The target is a bacterial 4-carboxymuconolactone decarboxylase, or possibly one domain of it. The site is a mostly helical surface where a cluster of glutamates lies beside a small hydrophobic patch, and the binder is a nanobody.

Target sequence: MSEERYRRGMEVRRAVLGDAHVDRAQERTTPFTEDFQSFITRYAWGEIWTRDGLDRRTRSCITLTALVALGHLEELRMHVRAAVRNGLTPEEIKEVLLQCAVYCGVPAANSAFAVAQEVLAEIEEEA

Starting nanobody: QVQLVETGGGLVQTGGSLRLSCKASGRTLWINGMGWFRQAPGKERDFVAKIRWGDGETTYADSVKGRFTISRDNASNMVYLLMNNLKPEDTAVYYCAADRKLYRSGTDPESFDYWGQGTQVTVSS

Predicted complex (target, then binder):
């Protein structure tokens, strides 16, 4: 059970965040952080992101919204990139951030637009 | 700059089927939707079908509903138009088109930012 959840979690983590990102995270894992990284892989990626109740596109919209609301801008950068990987277009990401302006406030949305704009420009340059 | 290239046109008999393909290349990140128009000799360019890139929502002209199916493959940046039960009235140059704006969901040619060269479809009696 635990090993299968870890393997499935890692598959989903790579699908959502990309292999390069996950490889870097694994390279930076230490004995101090190892249990936390295992928890994230099993619980977030293996348990929640694998559920059939919402598709990955919808889960990305929810995740982006939560990160904007709580001001977690570094994680927002990662999840804008993941949203593109999960099939959201820049216009759809824009719609999420506009929704955030109503319910999270303009200052939070303004910061989120700046982050998203930077990430989308980076993605286009890599292509 | 986005380039759109159509393939699959040709000659087919009445009642037949044909599948058009359109490949998008270049700066495709910003495409929000793709579709098909057609232009018969001496006529205006008419809307045929479109598909929204993100969620796959489709829109069809009344004249092709039930006969044509638009679909997409985001991984390969491809859009397809499966045309069944073809009639002589379907004879036209078929153009692939793409737009950049989600909130511009119109079916007028002016709503689309990029266009292909067109491919001829001829339906014989």
């Amino acid at each position: 059970m635990s090993e299968e959840r870890y393997r499935r979690g890692m598959e989903v983590r790579r699908a959502v965040l990309g292999d390069a990102h996950v490889d870097r995270a694994q390279e930076r894992t230490t004995p101090f952080t190892e249990d936390f990284q295992s928890f994230i892989t099993r619980y977030a990626w293996g348990e929640i992101w694998t559920r059939d109740g919402l598709d990955r596109r919808t889960r990305s919209c929810i995740t982006l919204t939560a990160l904007v609301a709580l001001g977690h801008l570094e994680e927002l950068r990662m999840h804008v990139r993941a949203a593109v990987r999960n099939g959201l277009t820049p216009e759809e990401i824009k719609e999420v951030l506009l929704q955030c302006a109503v319910y999270c406030g303009v200052p939070a949305a303004n910061s989120a637009f700046a982050v998203a704009q930077e990430v989308l420009a980076e993605i286009e340059e890599e292509a | 700059q986005v380039q759109l290239v159509e393939t699959g046109g040709g000659l087919v008999q009445t009642g037949g089927s044909l599948r058009l393909s359109c490949k998008a290349s270049g700066r495709t990140l910003w495409i929000n939707g793709m579709g098909w128009f057609r232009q018969a000799p001496g006529k205006e360019r008419d809307f045929v079908a479109k598909i929204r890139w993100g969620d796959g929502e489709t829109t069809y002209a009344d004249s092709v509903k039930g006969r044509f199916t638009i679909s997409r493959d985001n991984a390969s940046n491809m859009v397809y138009l499966l045309m069944n039960n073809l009639k002589p009235e379907d004879t036209a140059v078929y153009y692939c088109a793409a737009d950049r704006k989600l909130y511009r969901s119109g079916t007028d040619p002016e709503s689309f930012d990029y266009w292909g060269q067109g491919t001829q479809v001829t339906v014989s009696s």

None of these nanobodies has been made or assayed, so every structure and every effect on binding is a prediction. Residues are numbered sequentially along each chain, not by an antibody scheme.

In the starting model, the binder's CDR1 sets Leu29 and Trp30 against target Pro90 and Glu124, with Trp30 also reaching Leu120. Binder Arg27 pairs with Glu124, while Asn32 hydrogen-bonds to target Thr89 and rests against Glu91. CDR2 meets target Arg57, Thr89 and Glu92, and CDR3 meets Glu91. Each mutant is built on, and compared with, the best design so far, which I call the template. All mutations are in the binder.

Trp30→His/Leu102→Asn is predicted to diminish binding sharply. In the template, Trp30 covers target Pro90 and Leu120 and hydrogen-bonds to Glu124, while Leu102 in CDR3 leans on Glu91. The mutant cannot be placed reliably on the target. Both replacements give up nonpolar surface, a likely cause, though their effects cannot be separated.

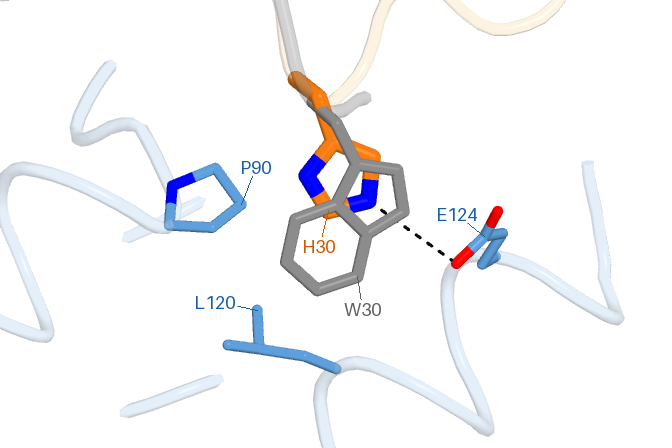
Trp30→His beside target Pro90, Leu120 and Glu124, with the old side chain in gray, the new one in orange and target residues in blue. Here and below, any dashes link polar atoms that lie close in one sampled model; the text counts only contacts that most of the models share.

Lys101→Leu/Leu102→Ile is also predicted to diminish binding. These CDR3 positions both meet target Glu91, the lysine only lightly, and the mutant has no dependable binding mode. Removing a positive charge beside an acidic surface could be costly, as could branching the side chain closer to the backbone at 102.

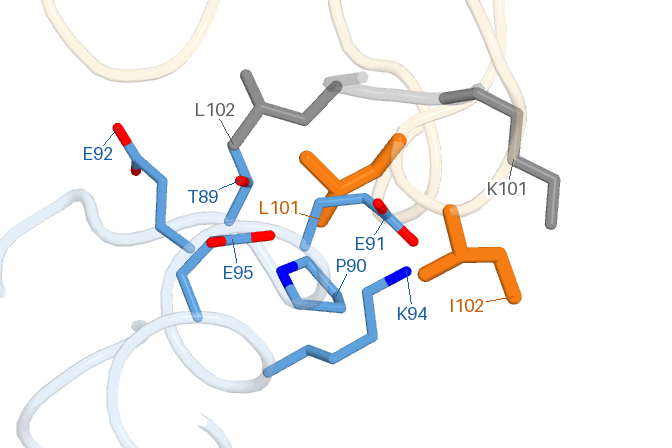
Lys101→Leu/Leu102→Ile laid onto the template's pose, near target Thr89, Pro90, Glu91, Glu92, Lys94 and Glu95.

With Asp55→Asn/Arg100→Lys, the prediction is diminished binding. Asp55 in CDR2 sits near the like charge of target Glu92, and Arg100 in CDR3 grazes Glu91. Neutralizing the aspartate ought to ease repulsion, and lysine keeps the arginine's charge, yet no convincing complex emerges. The contacts do not explain this one.

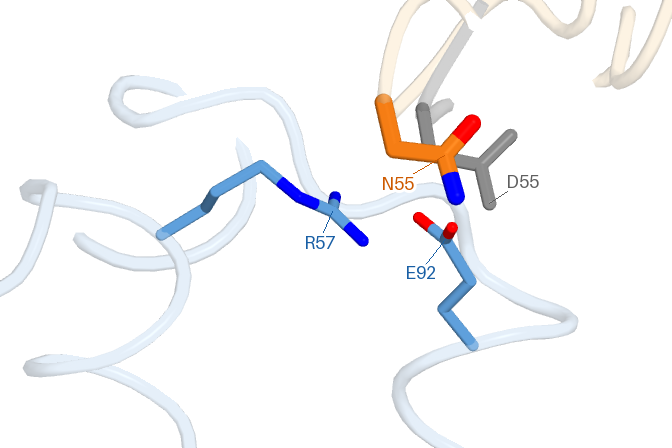
Asp55→Asn with target Arg57 and Glu92.

Ile31→Phe/Gly54→Ala is predicted to diminish binding greatly. Ile31 in CDR1 only brushes target Thr89, but the backbone of Gly54 in CDR2 hydrogen-bonds to Arg57. The mutant's placement is uncertain. Glycine may allow a loop shape or close approach that even a methyl group upsets, although the bulkier residue at 31 could also be responsible.

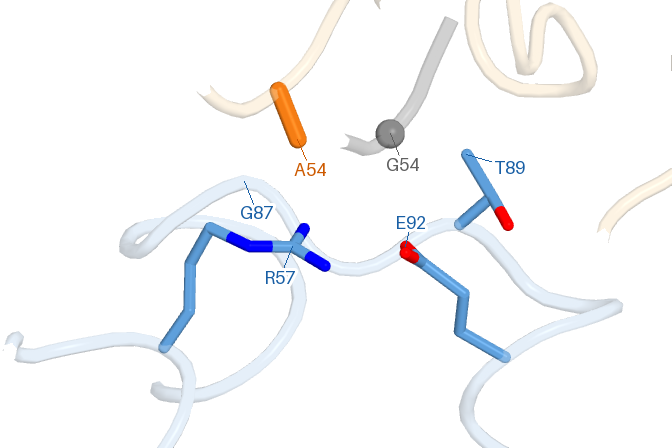
Gly54→Ala among target Arg57, Gly87, Thr89 and Glu92.

Leu29→Phe/Phe112→Tyr is predicted to boost binding, and this mutant becomes the template. Where Leu29 touched target Pro90 and Glu124, the phenyl ring keeps both and extends to Leu120 and Ile123, although binder Trp53 loosens its contact with Thr89. Position 112 in CDR3 has no lasting contact before or after. Fuller coverage of the hydrophobic patch is a plausible explanation, but neither mutation is tested alone.

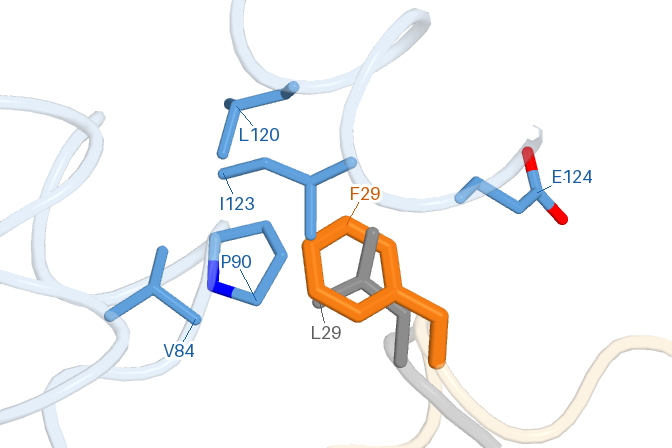
Leu29→Phe with target Val84, Pro90, Leu120, Ile123 and Glu124.

Arg27→Tyr is predicted to diminish binding severely. The CDR1 arginine forms a salt bridge with target Glu124, and with tyrosine there the nanobody finds no reliable position. As this is a single mutation, the loss belongs to position 27, most likely because a neutral ring cannot replace the charge pair.

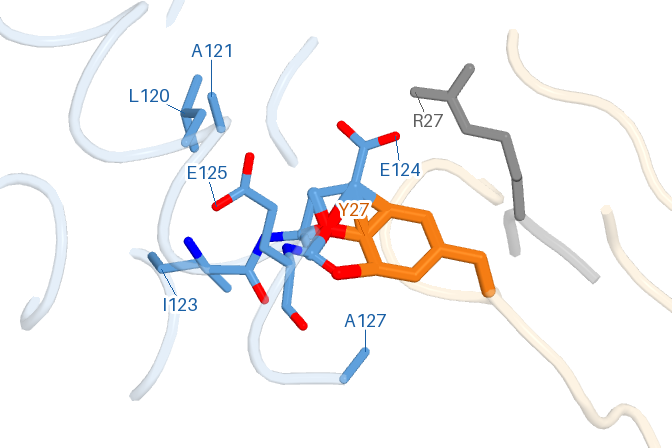
Arg27→Tyr near target Leu120, Ala121, Ile123, Glu124, Glu125 and Ala127.

For Asp55→Glu/Tyr103→Ser, predicted binding is much diminished. In this template Asp55 lies at the fringe of target Arg57 and Glu92, and Tyr103 in CDR3 has no persistent target contact. The mutant's docking is too uncertain to read. A longer acid might approach Glu92 more closely, or the tyrosine might support its own loop, but the contacts settle neither idea.

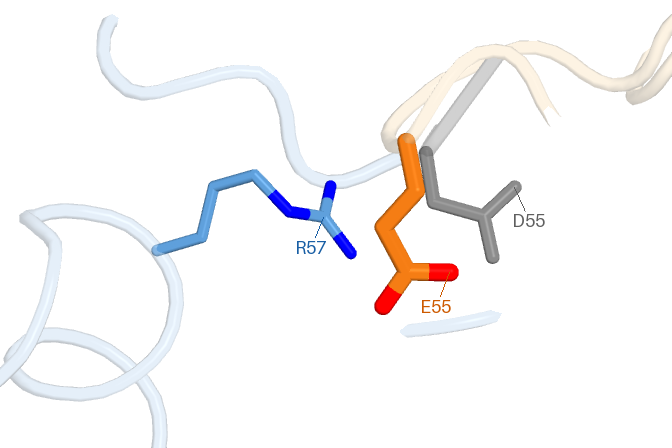
Asp55→Glu superimposed on the template's pose, beside target Arg57.

Leu102→Phe/Ser111→Thr is predicted to boost binding, and both mutations are carried forward. Leu102 only skims target Glu91, Glu92 and Glu95 in the template, whereas Phe102 lies against them and makes a backbone hydrogen bond to Glu91. Glutamate has nonpolar methylene groups beneath its charged tip, and these may offer the ring a platform. Position 111, also in CDR3, makes no stable contact as either residue.

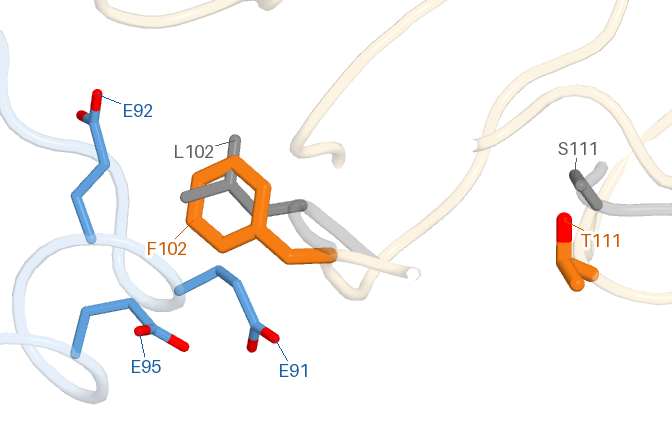
Leu102→Phe/Ser111→Thr with target Glu91, Glu92 and Glu95.

Trp53→Leu brings a predicted boost in binding and gives the next template. Either residue at this CDR2 position makes only glancing contact with target Thr89. The visible difference is in CDR1, where Phe29 now also reaches target Val84. Perhaps shedding a bulky, little-used ring lets the nanobody settle further onto the hydrophobic patch.

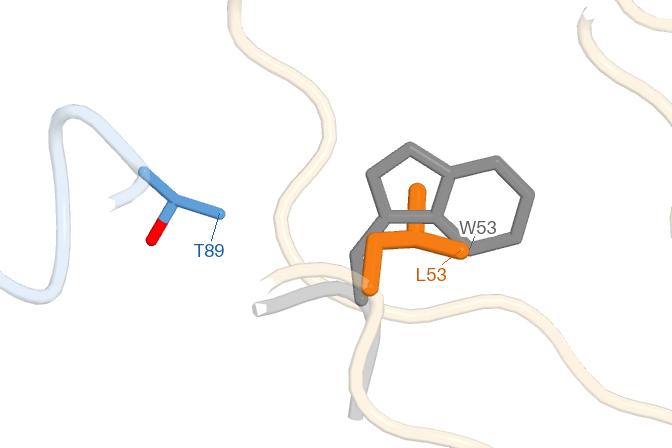
Trp53→Leu beside target Thr89.

Ser105→Asp leaves predicted binding essentially unchanged, so the template stays. Neither residue at this CDR3 position engages the target consistently, which probably explains why an extra negative charge is tolerated despite the acidic site.

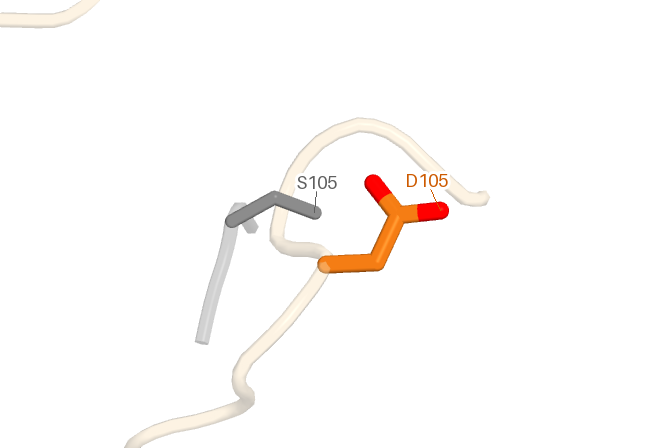
Ser105→Asp, with no target residue close enough to be drawn.

Ile31→Leu/Ser105→Asp likewise makes little difference to predicted binding and is not kept. Leucine brushes target Thr89 just as isoleucine does, and Asp105 again has no regular partner. Since the aspartate is neutral alone, the swap at 31 appears neutral too.

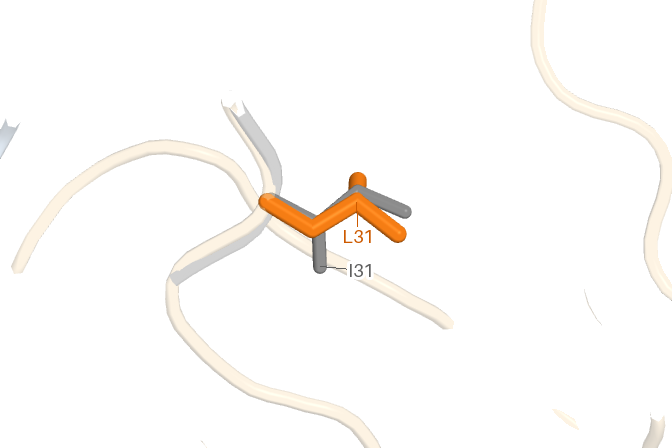
Ile31→Leu, with no target residue near enough to show.

Phe29→His/Asp55→Leu is predicted to diminish binding substantially. Phe29 now spans target Val84, Pro90, Leu120, Ile123 and Glu124, while Asp55 lies close to Glu92. The mutant yields no trustworthy complex. Polar histidine seems a poor match for that largely greasy patch, and any relief from removing the charge at 55 is not enough to rescue the pair.

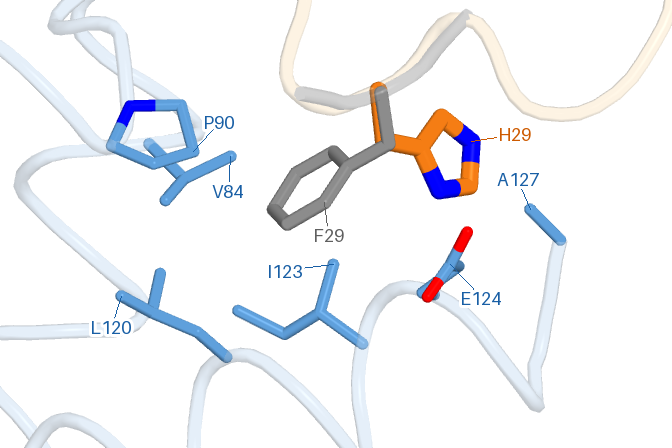
Phe29→His laid onto the template's pose, among target Val84, Pro90, Leu120, Ile123, Glu124 and Ala127.

With Phe29→Leu/Gly54→Asp, binding is predicted to diminish steeply. The mutations shrink the side chain on the hydrophobic patch and replace the glycine whose backbone bonds to target Arg57, leaving no well-defined pose. The starting design docks with Leu29, so I suspect Asp54 contributes. It could in principle pair with Arg57, but it also restricts the backbone and brings another acid toward target Glu92.

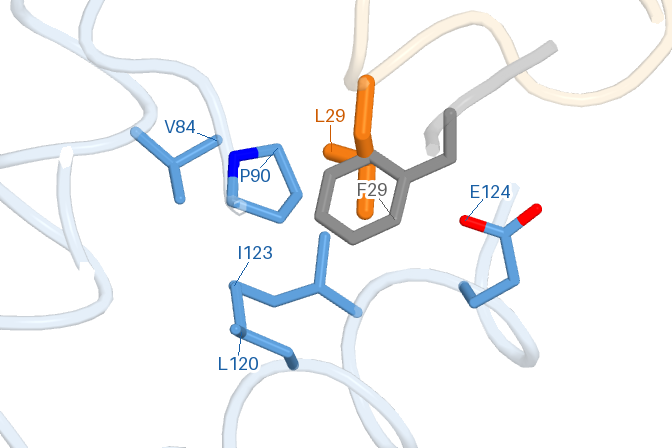
Phe29→Leu with target Val84, Pro90, Leu120, Ile123 and Glu124.

The reversion Phe102→Leu is predicted to diminish binding. Leucine still rests on target Glu91 but loses the backbone hydrogen bond and the contacts with Glu92 and Glu95, and binder Lys101 slips from its own seat against Glu91. Because Thr111 remains, this mutant isolates the value of Phe102, which may both cover the glutamates and position its neighbor.

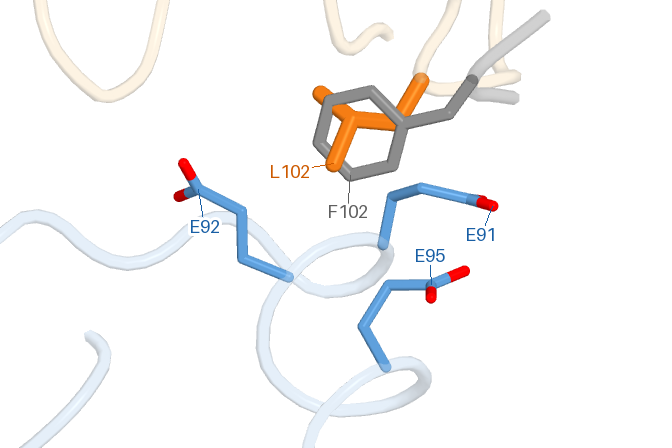
Phe102→Leu beside target Glu91, Glu92 and Glu95.

Trp30→Lys/Gly54→Tyr is predicted to diminish binding drastically. Trp30 supplies a broad face to target Pro90 and Leu120 along with its hydrogen bond to Glu124, and Gly54 holds Arg57 through its backbone. The mutant has no credible placement. Lysine might complement Glu124 but cannot reproduce the indole's flat surface, and tyrosine may crowd the CDR2 turn.

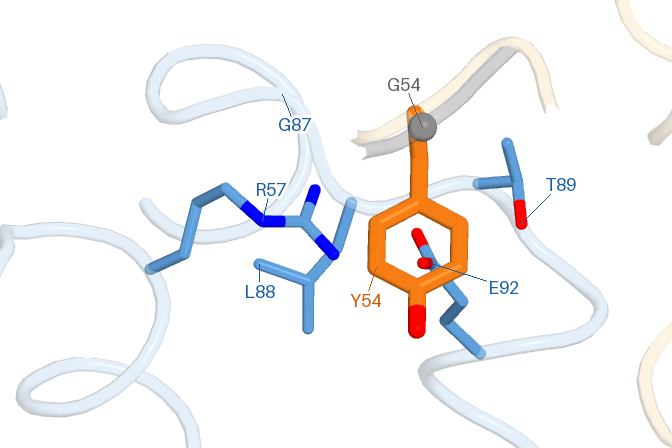
Gly54→Tyr overlaid on the template's pose, near target Arg57, Gly87, Leu88, Thr89 and Glu92.

For Arg52→Pro/Lys101→Tyr, the prediction is greatly diminished binding. In the template, Arg52 in CDR2 forms a salt bridge with target Glu92 and Lys101 lies along Glu91, whereas the mutant's contacts cannot be assigned with confidence. Both mutations remove positive charge facing the glutamates, and proline may also distort the backbone leading into the loop.

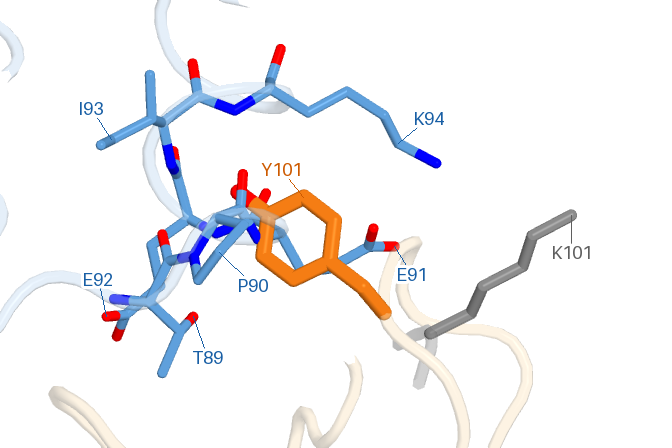
Lys101→Tyr laid onto the template's pose, with target Thr89, Pro90, Glu91, Glu92, Ile93 and Lys94.

Trp30→Tyr/Phe102→Gly is predicted to diminish binding heavily. Tyr30 retains target Pro90 and Glu124 but loses Leu120 and the hydrogen bond to Glu124. Gly102 keeps none of the phenylalanine's hold on the glutamate cluster, and binder Lys101 again comes away from Glu91. With CDR1 and CDR3 both losing contact, each mutation may share the blame.

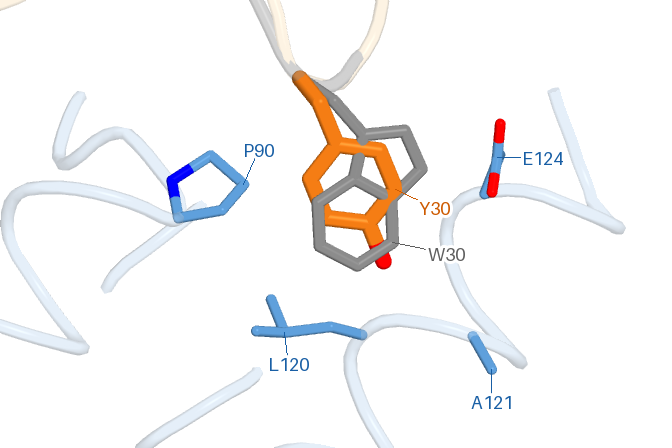
Trp30→Tyr with target Pro90, Leu120, Ala121 and Glu124.

Phe29→Tyr/Phe102→Val is predicted to diminish binding by a wide margin. The template's rings cover the hydrophobic patch and the glutamate cluster respectively, and the mutant cannot be docked with any assurance. Tyrosine may push a hydroxyl into nonpolar surroundings, while valine is shorter than the leucine that already does less well at 102.

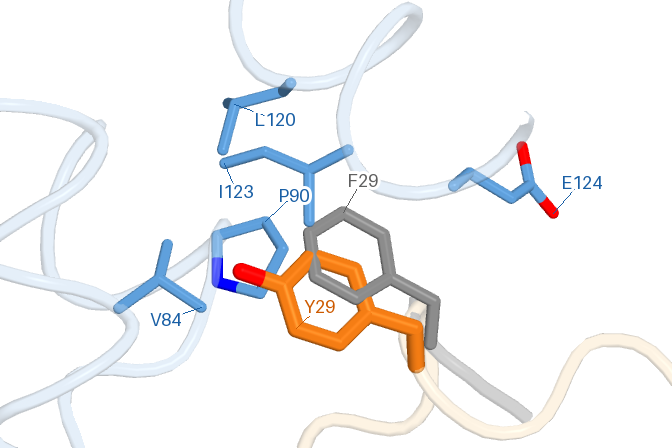
Phe29→Tyr superimposed on the template's pose, among target Val84, Pro90, Leu120, Ile123 and Glu124.

The best design overall carries Leu29→Phe/Trp53→Leu/Leu102→Phe/Ser111→Thr/Phe112→Tyr. Together these mutations are predicted to boost binding greatly over the start, though confidence in the modelled interface is only moderate.

Final nanobody: QVQLVETGGGLVQTGGSLRLSCKASGRTFWINGMGWFRQAPGKERDFVAKIRLGDGETTYADSVKGRFTISRDNASNMVYLLMNNLKPEDTAVYYCAADRKFYRSGTDPETYDYWGQGTQVTVSS

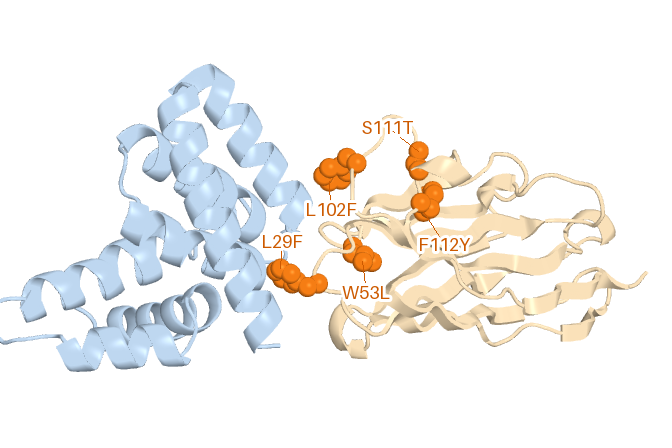
The whole final complex, with the target in pale blue, the binder in pale orange and the side chains that differ from the start as orange spheres.

For this target, the predictions favor aromatic rings flanked by positive charges. In CDR1, that means Phe29 across target Val84, Pro90, Leu120 and Ile123, Trp30 beside it hydrogen-bonding to Glu124, and Arg27 pairing with that same glutamate. At the target's Glu91, Glu92 and Glu95, it means binder Phe102, supported by Lys101 and Arg52. Binder Asn32 and the backbone of Gly54 add hydrogen bonds to target Thr89 and Arg57, and leucine is preferred to tryptophan at binder position 53. Single mutations support Arg27, Leu53 and Phe102; the rest is inferred from paired mutations and modelled contacts.

The predictions argue against smaller or more polar side chains at binder positions 29, 30 and 102, against any side chain at 54, and against removing the positive charges at 27, 52 and 101. Binder Asp55 looks unfavorable beside target Glu92, yet every mutant replacing it fares worse, always with a second mutation present. Leucine at 31 and aspartate at 105 are tolerated but bring no predicted gain.